The target is a bacterial phage-related protein.

Target sequence: MFIELPRPLYWEGSSKKDFQAFPLAVQKHLGMCLFIVQSGRRPAASKPWHGLGSGVFELVDDHRGNTFRAVYLVRIGNGVHVLHAFQKKSKSGISTPRPDIALITRRLKQVQARYGPHKRQS

Starting nanobody, numbered sequentially along the chain: EVQLVESGGRLVRTGGSLRLSCAASGSIKPISLRGWFRQAPGKEREVVALIAVYGPGTWHADFVKGRFTISRDNAKNTVYLQMNSLKPEDTAVYYCAARAGPNKPPYWGQGTQVTVSS

Here is the predicted structure of the unmutated complex.
Amino acid sequence: MFIELPRPLYWEGSSKKDFQAFPLAVQKHLGMCLFIVQSGRRPAASKPWHGLGSGVFELVDDHRGNTFRAVYLVRIGNGVHVLHAFQKKSKSGISTPRPDIALITRRLKQVQARYGPHKRQS
Amino acid sequence: EVQLVESGGRLVRTGGSLRLSCAASGSIKPISLRGWFRQAPGKEREVVALIAVYGPGTWHADFVKGRFTISRDNAKNTVYLQMNSLKPEDTAVYYCAARAGPNKPPYWGQGTQVTVSS
């Protein structure tokens, strides 16, 4: 069965509002990256997000000394779900603040509950 | 309300070159991203290249790296795909696409056939 491309983009919770607060250049770059993801490919800015199972990835943009991230989920439901968008302020050794990890985890569980276990990728 | 018309698809020999065009008309002001997809018989449609309508961004899939180049002429509302070093596996219907926003379905052209012979 062919998956129709590009897949729809869904924003969980406040993730769209949070993304829209990024600098415009970051929004344009990551927006193109999200369209690549919706089209079934992996952009260079994408990295796997470890510890939350397969299908969770992050897009990363380093812009003027700040790191911006958009965490997304593929392989569940019929689309791409943006779980969280945030700016990471650099600090020694710690990659992601605990509140951001907790939010990503909570929203992932919400999406999983919507589709149930073992659902096909959208 | 956006119409996309592809042109330029034809039969070419392996190693040859071809330029595809996609003219847009209608309510095109909201369109921010344009691109090319292709679909070979029995295969899934796949993205080939994307270009920002405003600003400098382009992206090309790895399987066309160094061979295909997307470009635009905003005065003509036209996007191009320059295809060089063509291979038989590039044989497909090529579709142009245009997108107004991240939550909107893209507009599609009807496609143009590219056939690359041995």

None of these binders was made or tested, so every structure and outcome is a prediction.

## Step 1: Gly57

The binder's Gly57, in CDR2, only grazes the target's Met32. What follows from mutating glycine 57 to arginine?

The modelled interface improves, and the mutation is kept. Arg57 lies against the target's His29 and hydrogen-bonds to it, probably helping by reaching surface that glycine cannot.

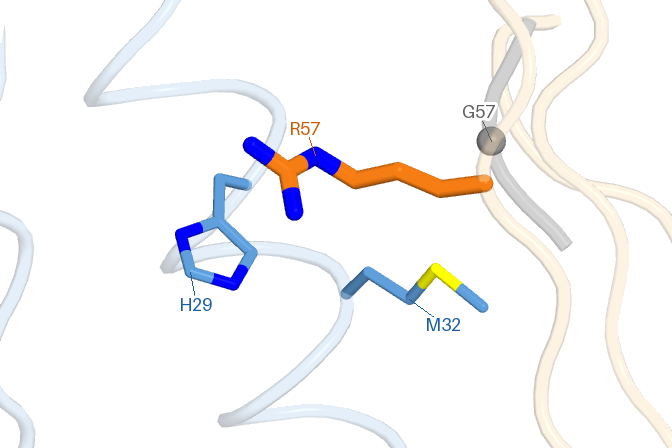
Glycine 57 (gray) to arginine (orange), with the target's His29 and Met32 in blue. Throughout, dashed lines are the polar contacts of just the one model drawn; the discussion ignores those that don't recur across predictions.

## Step 2: Arg99

In CDR3, Arg99 rests on the target's Phe35 and hydrogen-bonds to its Gln38 and the backbone of its Gly31. How does arginine 99 to tryptophan fare?

The modelled interface deteriorates, so arginine stays. Tryptophan touches Gly31 and Phe35 but makes neither hydrogen bond, and its rigid ring may fit poorly.

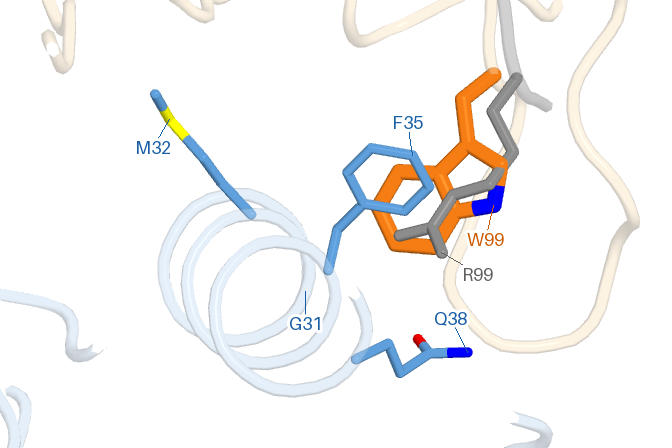
Arginine 99 to tryptophan, beside target Gly31, Phe35 and Gln38.

## Step 3: Arg99

Given those same contacts, what about arginine 99 to lysine?

This improves the modelled interface and becomes the best design so far. Lys99 keeps only the Phe35 contact, so the hydrogen bonds appear dispensable. Binder Glu44 gains target Leu5, while binder Pro106 leaves target Pro6. These shifts do not clearly explain the gain.

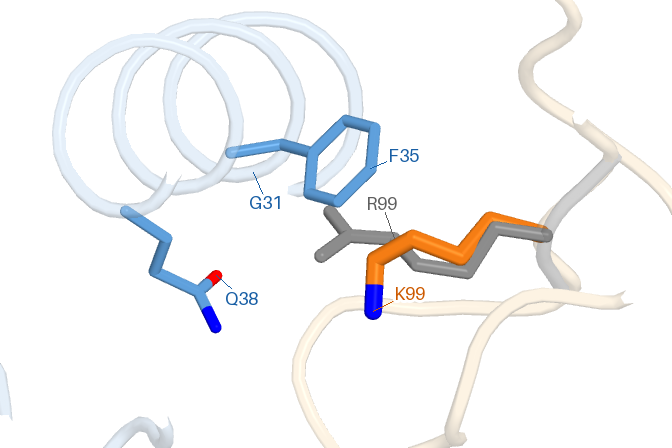
Arginine 99 to lysine, beside target Gly31, Phe35 and Gln38.

## Step 4: Leu33

Leu33 in CDR1 sits against the target's Met32 and Phe35. What does leucine 33 to aspartate do?

The modelled interface deteriorates sharply, with no reliable placement of the binder. Burying a charge against hydrophobic side chains is probably too costly. Leucine stays.

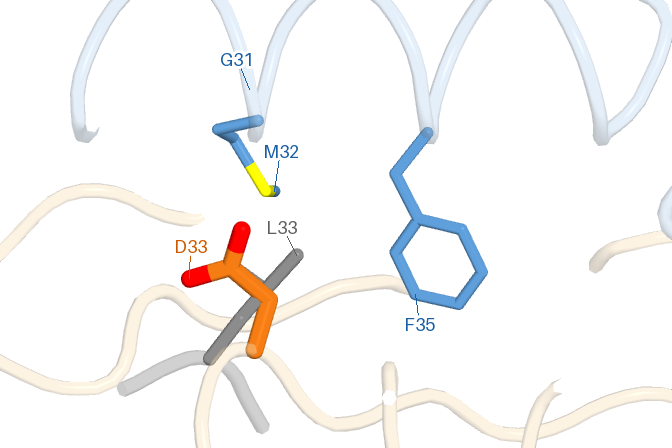
Leucine 33 to aspartate, near target Met32 and Phe35.

## Step 5: Pro106

Pro106 in CDR3 touches the target's Phe35. What happens on mutating proline 106 to aspartate?

A large deterioration in the modelled interface rules out the mutation. No dependable bound arrangement emerges, perhaps because a carboxylate suits the aromatic surface poorly.

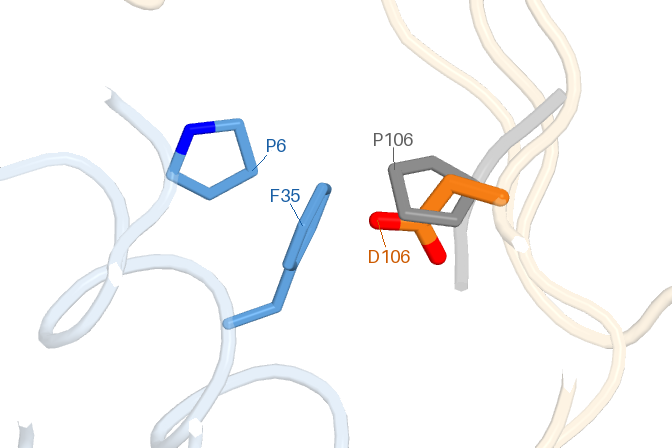
Proline 106 to aspartate, overlaid on the earlier design's pose, with target Pro6 and Phe35.

## Step 6: Lys99

The binder's Lys99 leans on target Phe35. How does lysine 99 to tyrosine compare?

The modelled interface deteriorates greatly, and lysine remains. Tyrosine still meets Phe35, but other contacts shift: binder Glu44 and Asn103 lose their packing against target Leu5 and Trp11, while binder Pro102 and Pro106 gain target Trp11 and Pro6. As with tryptophan, a ring may fit less well than a flexible, positive chain.

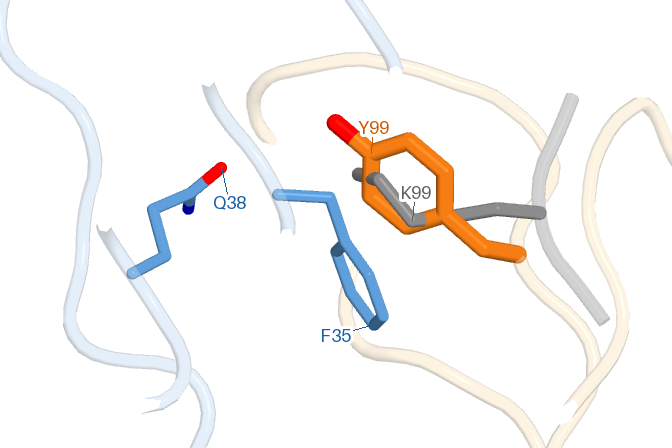
Lysine 99 to tyrosine, with target Phe35 and Gln38.

## Step 7: Asn103

Asn103 in CDR3 touches the target's Trp11 and Lys16, hydrogen-bonding to the former. What comes of asparagine 103 to methionine?

The modelled interface is essentially unchanged, so asparagine stays. Methionine loses the hydrogen bond but also reaches target Phe19 and Gln20, which may compensate.

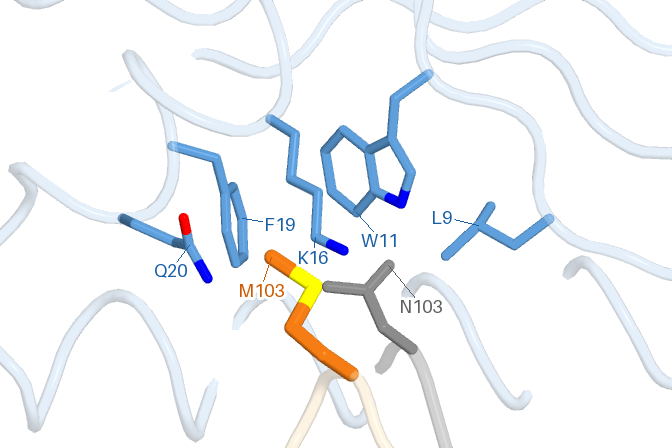
Asparagine 103 to methionine, among target Trp11, Lys16, Phe19 and Gln20.

## Step 8: Leu33

The binder's Leu33 still meets target Met32 and Phe35. What about leucine 33 to proline?

The modelled interface deteriorates severely, and the mutation is dropped. The binder cannot be placed with confidence. Proline may distort CDR1 while covering less of the hydrophobic patch.

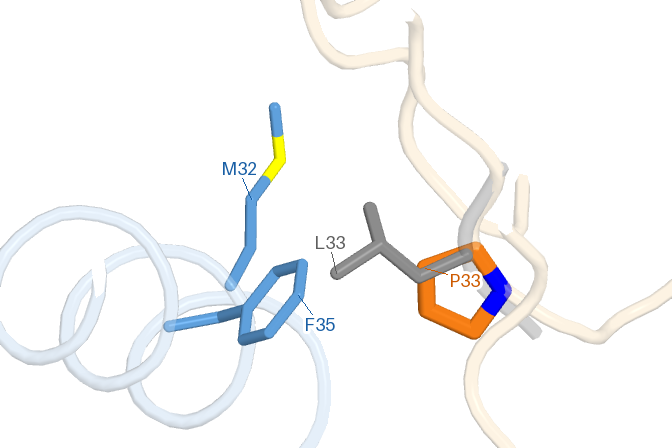
Leucine 33 to proline, overlaid on the earlier design's pose, with target Met32 and Phe35.

## Step 9: Leu50 and Lys99

Leu50 in CDR2 contacts target Phe35 and Ile36, and binder Lys99 shares Phe35. What if leucine 50 to phenylalanine accompanies lysine 99 to glutamine?

Together they make the modelled interface deteriorate sharply, and neither is kept. Both positions retain their partners, and Phe50 adds target Met32. However, binder Asn103 loses its packing against target Trp11 and Lys16, and binder Glu44 leaves target Leu5. Crowding or the lost charge could be responsible, but the two mutations cannot be separated.

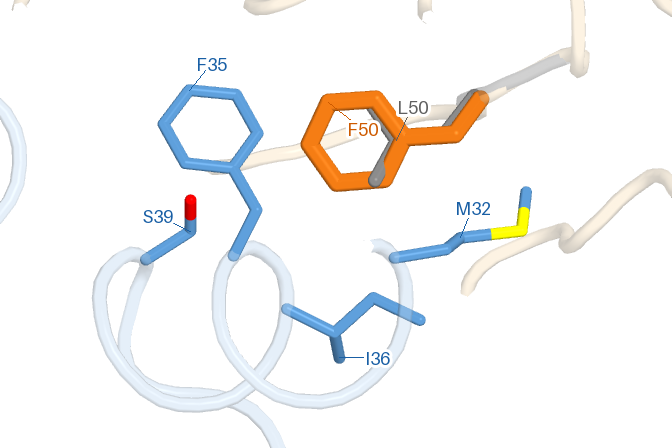
Leucine 50 to phenylalanine, with target Met32, Phe35 and Ile36.

## Step 10: Leu50

With binder Leu50 against target Phe35 and Ile36, what does leucine 50 to alanine do?

The modelled interface deteriorates, so leucine is retained. Alanine keeps Phe35 but falls short of Ile36. It probably leaves a gap that new contacts from binder Pro102 and Pro106 do not offset.

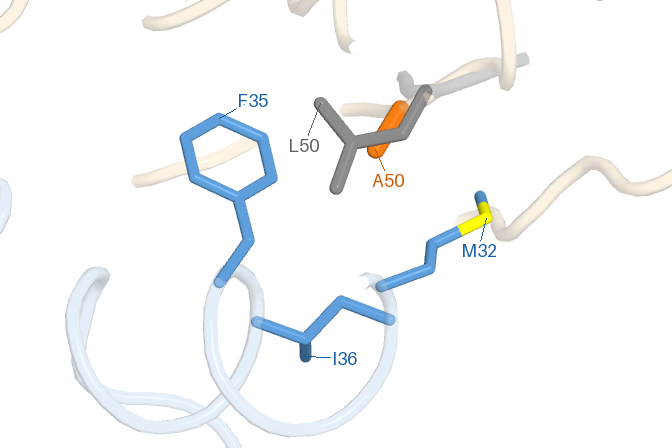
Leucine 50 to alanine, with target Met32, Phe35 and Ile36.

## Step 11: Pro106

Binder Pro106 rests on target Phe35. How does proline 106 to leucine fare?

Little changes in the quality of the modelled interface, and proline stays. Leucine touches target Pro6 as well as Phe35, while binder Asn103 trades target Lys16 for a hydrogen bond to the backbone of target Leu9. Given the aspartate result, nonpolar character seems more important here than proline's ring.

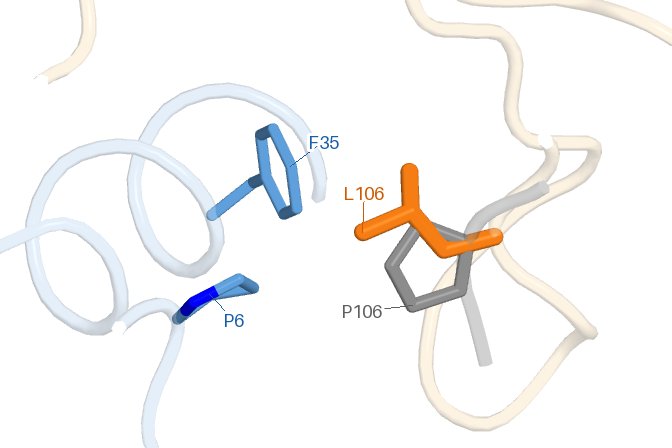
Proline 106 to leucine, with target Pro6 and Phe35.

## Step 12: Leu33 and Ala52

Binder Leu33 touches target Met32 and Phe35, whereas Ala52 in CDR2 has no consistent partner. What results from leucine 33 to phenylalanine plus alanine 52 to isoleucine?

The modelled interface improves, and both join the best design so far. Phe33 adds target Gly31, and Ile52 meets target Lys28 and Met32. Binder Arg57 also gains a salt bridge to target Asp61, and binder Pro102 reaches target Trp11. Fuller hydrophobic packing is a likely cause, though neither mutation can be credited alone.

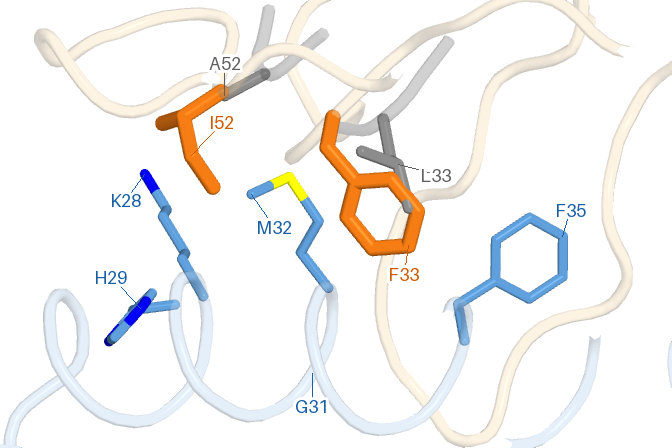
Leucine 33 to phenylalanine and alanine 52 to isoleucine, with target Lys28, Gly31, Met32 and Phe35.

## Step 13: Trp59

Trp59 in CDR2 lies against target Ile36 and Arg41. What is the effect of tryptophan 59 to glutamine?

The modelled interface deteriorates markedly, so tryptophan stays. Glutamine keeps Ile36 but exchanges Arg41 for target Pro43. A smaller, polar group probably cannot replace a broad ring against arginine.

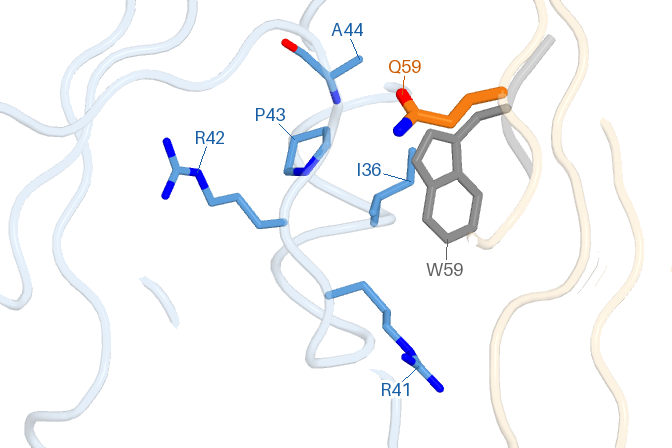
Tryptophan 59 to glutamine, with target Ile36, Arg41 and Pro43.

## Step 14: Asn103

Binder Asn103 still hydrogen-bonds to target Trp11 and touches both it and Lys16. What about asparagine 103 to aspartate?

The modelled interface holds level, and the mutation is not adopted. Aspartate keeps the hydrogen bond and forms a salt bridge with Lys16. Lost packing against Trp11, or the cost of stripping water from the charge, may cancel the benefit.

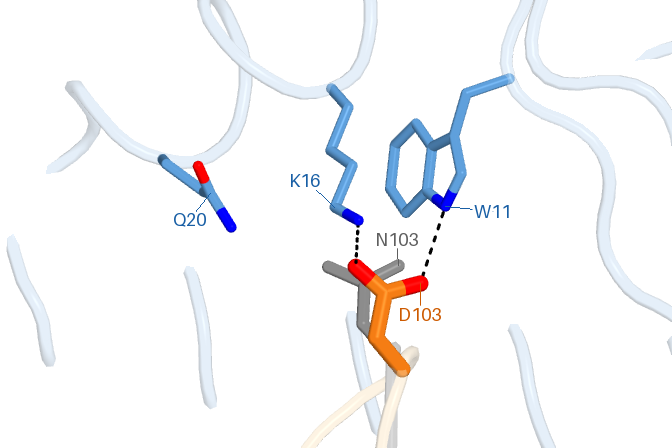
Asparagine 103 to aspartate, with target Trp11 and Lys16.

## Step 15: Asn103

Starting from the same contacts, how does asparagine 103 to threonine compare?

Here the modelled interface deteriorates, leaving asparagine in place. Threonine touches target Trp11 and Lys16 but moves its hydrogen bond to target Gln20. Binder Pro102 swaps target Trp11 for Gln27, and binder Ser32 loses target Lys28. Since methionine gives up the Trp11 bond harmlessly, the cause may be threonine's branched shape shifting the loop.

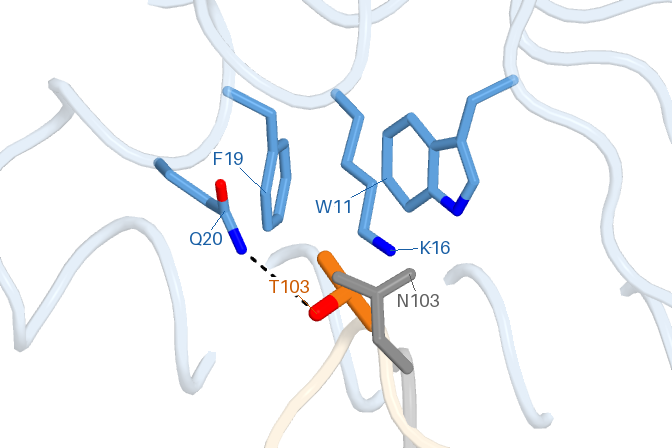
Asparagine 103 to threonine, with target Trp11, Lys16 and Gln20.

## Step 16: Leu50

Binder Leu50 now sits against target Met32 and Ile36. What follows from leucine 50 to histidine?

The modelled interface deteriorates steeply, with no convincing bound position, and leucine stays. A polar ring probably suits this hydrophobic spot poorly.

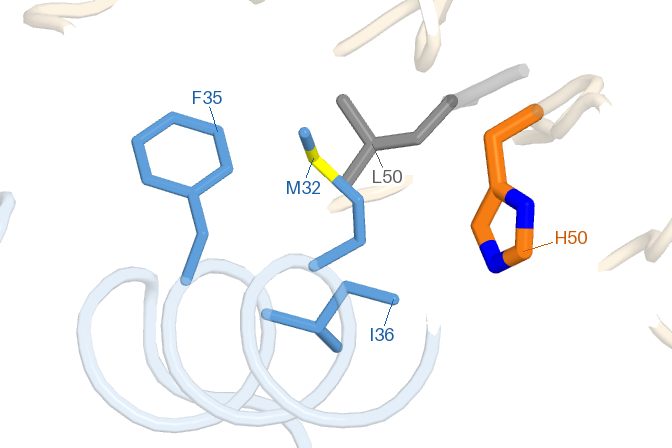
Leucine 50 to histidine, with target Met32, Phe35 and Ile36.

## Step 17: Trp59

Binder Trp59 spans target Ile36 and Arg41. What does tryptophan 59 to methionine do?

It makes the modelled interface deteriorate and is discarded. Methionine holds only Ile36. Like glutamine it loses Arg41, though its hydrophobicity may explain the milder setback.

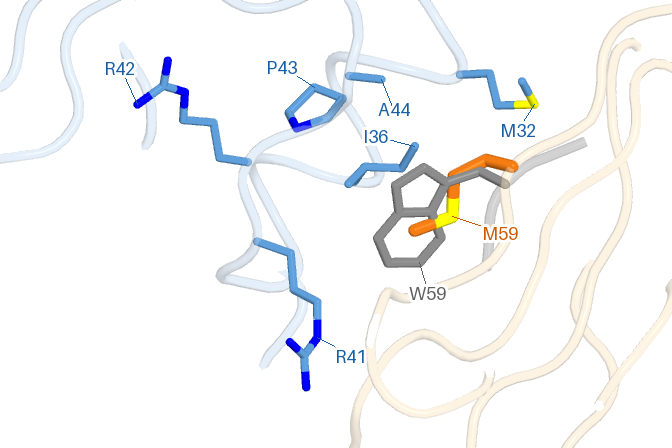
Tryptophan 59 to methionine, with target Ile36 and Arg41.

## The resulting design

The best design overall carries glycine 57 to arginine, arginine 99 to lysine, leucine 33 to phenylalanine and alanine 52 to isoleucine. Its modelled interface is confidently predicted and greatly improved over the start.

Final sequence: EVQLVESGGRLVRTGGSLRLSCAASGSIKPISFRGWFRQAPGKEREVVALIIVYGPRTWHADFVKGRFTISRDNAKNTVYLQMNSLKPEDTAVYYCAAKAGPNKPPYWGQGTQVTVSS

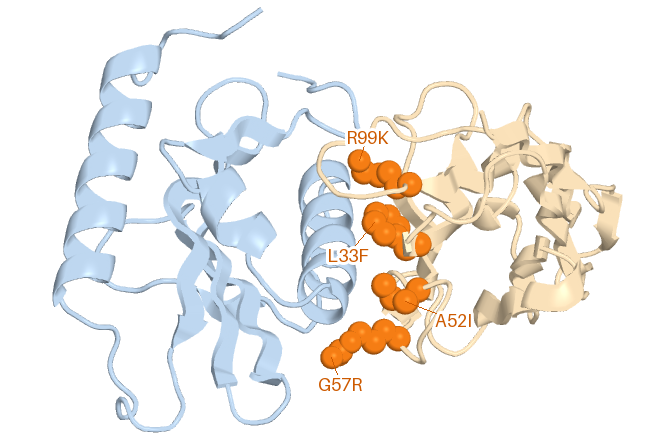
The final complex, with the target pale blue, the binder pale orange and the mutated side chains as orange spheres.

## What this target wants

The predictions favor hydrophobic cover for the target's helical Met32, Phe35 and Ile36, supplied by binder Leu50 and the pair Phe33 and Ile52. Around this core, they favor a broad aromatic at binder position 59 against target Ile36 and Arg41, arginine at 57 reaching target His29 and Asp61, and a flexible lysine at 99 against target Phe35.

There is more freedom at binder position 103, where asparagine, methionine and aspartate fare alike, and at 106, which accepts proline or leucine. The predictions argue against aspartate at 33 or 106, proline at 33, a small or polar residue at 50, aromatics at 99, threonine at 103 and smaller replacements for Trp59.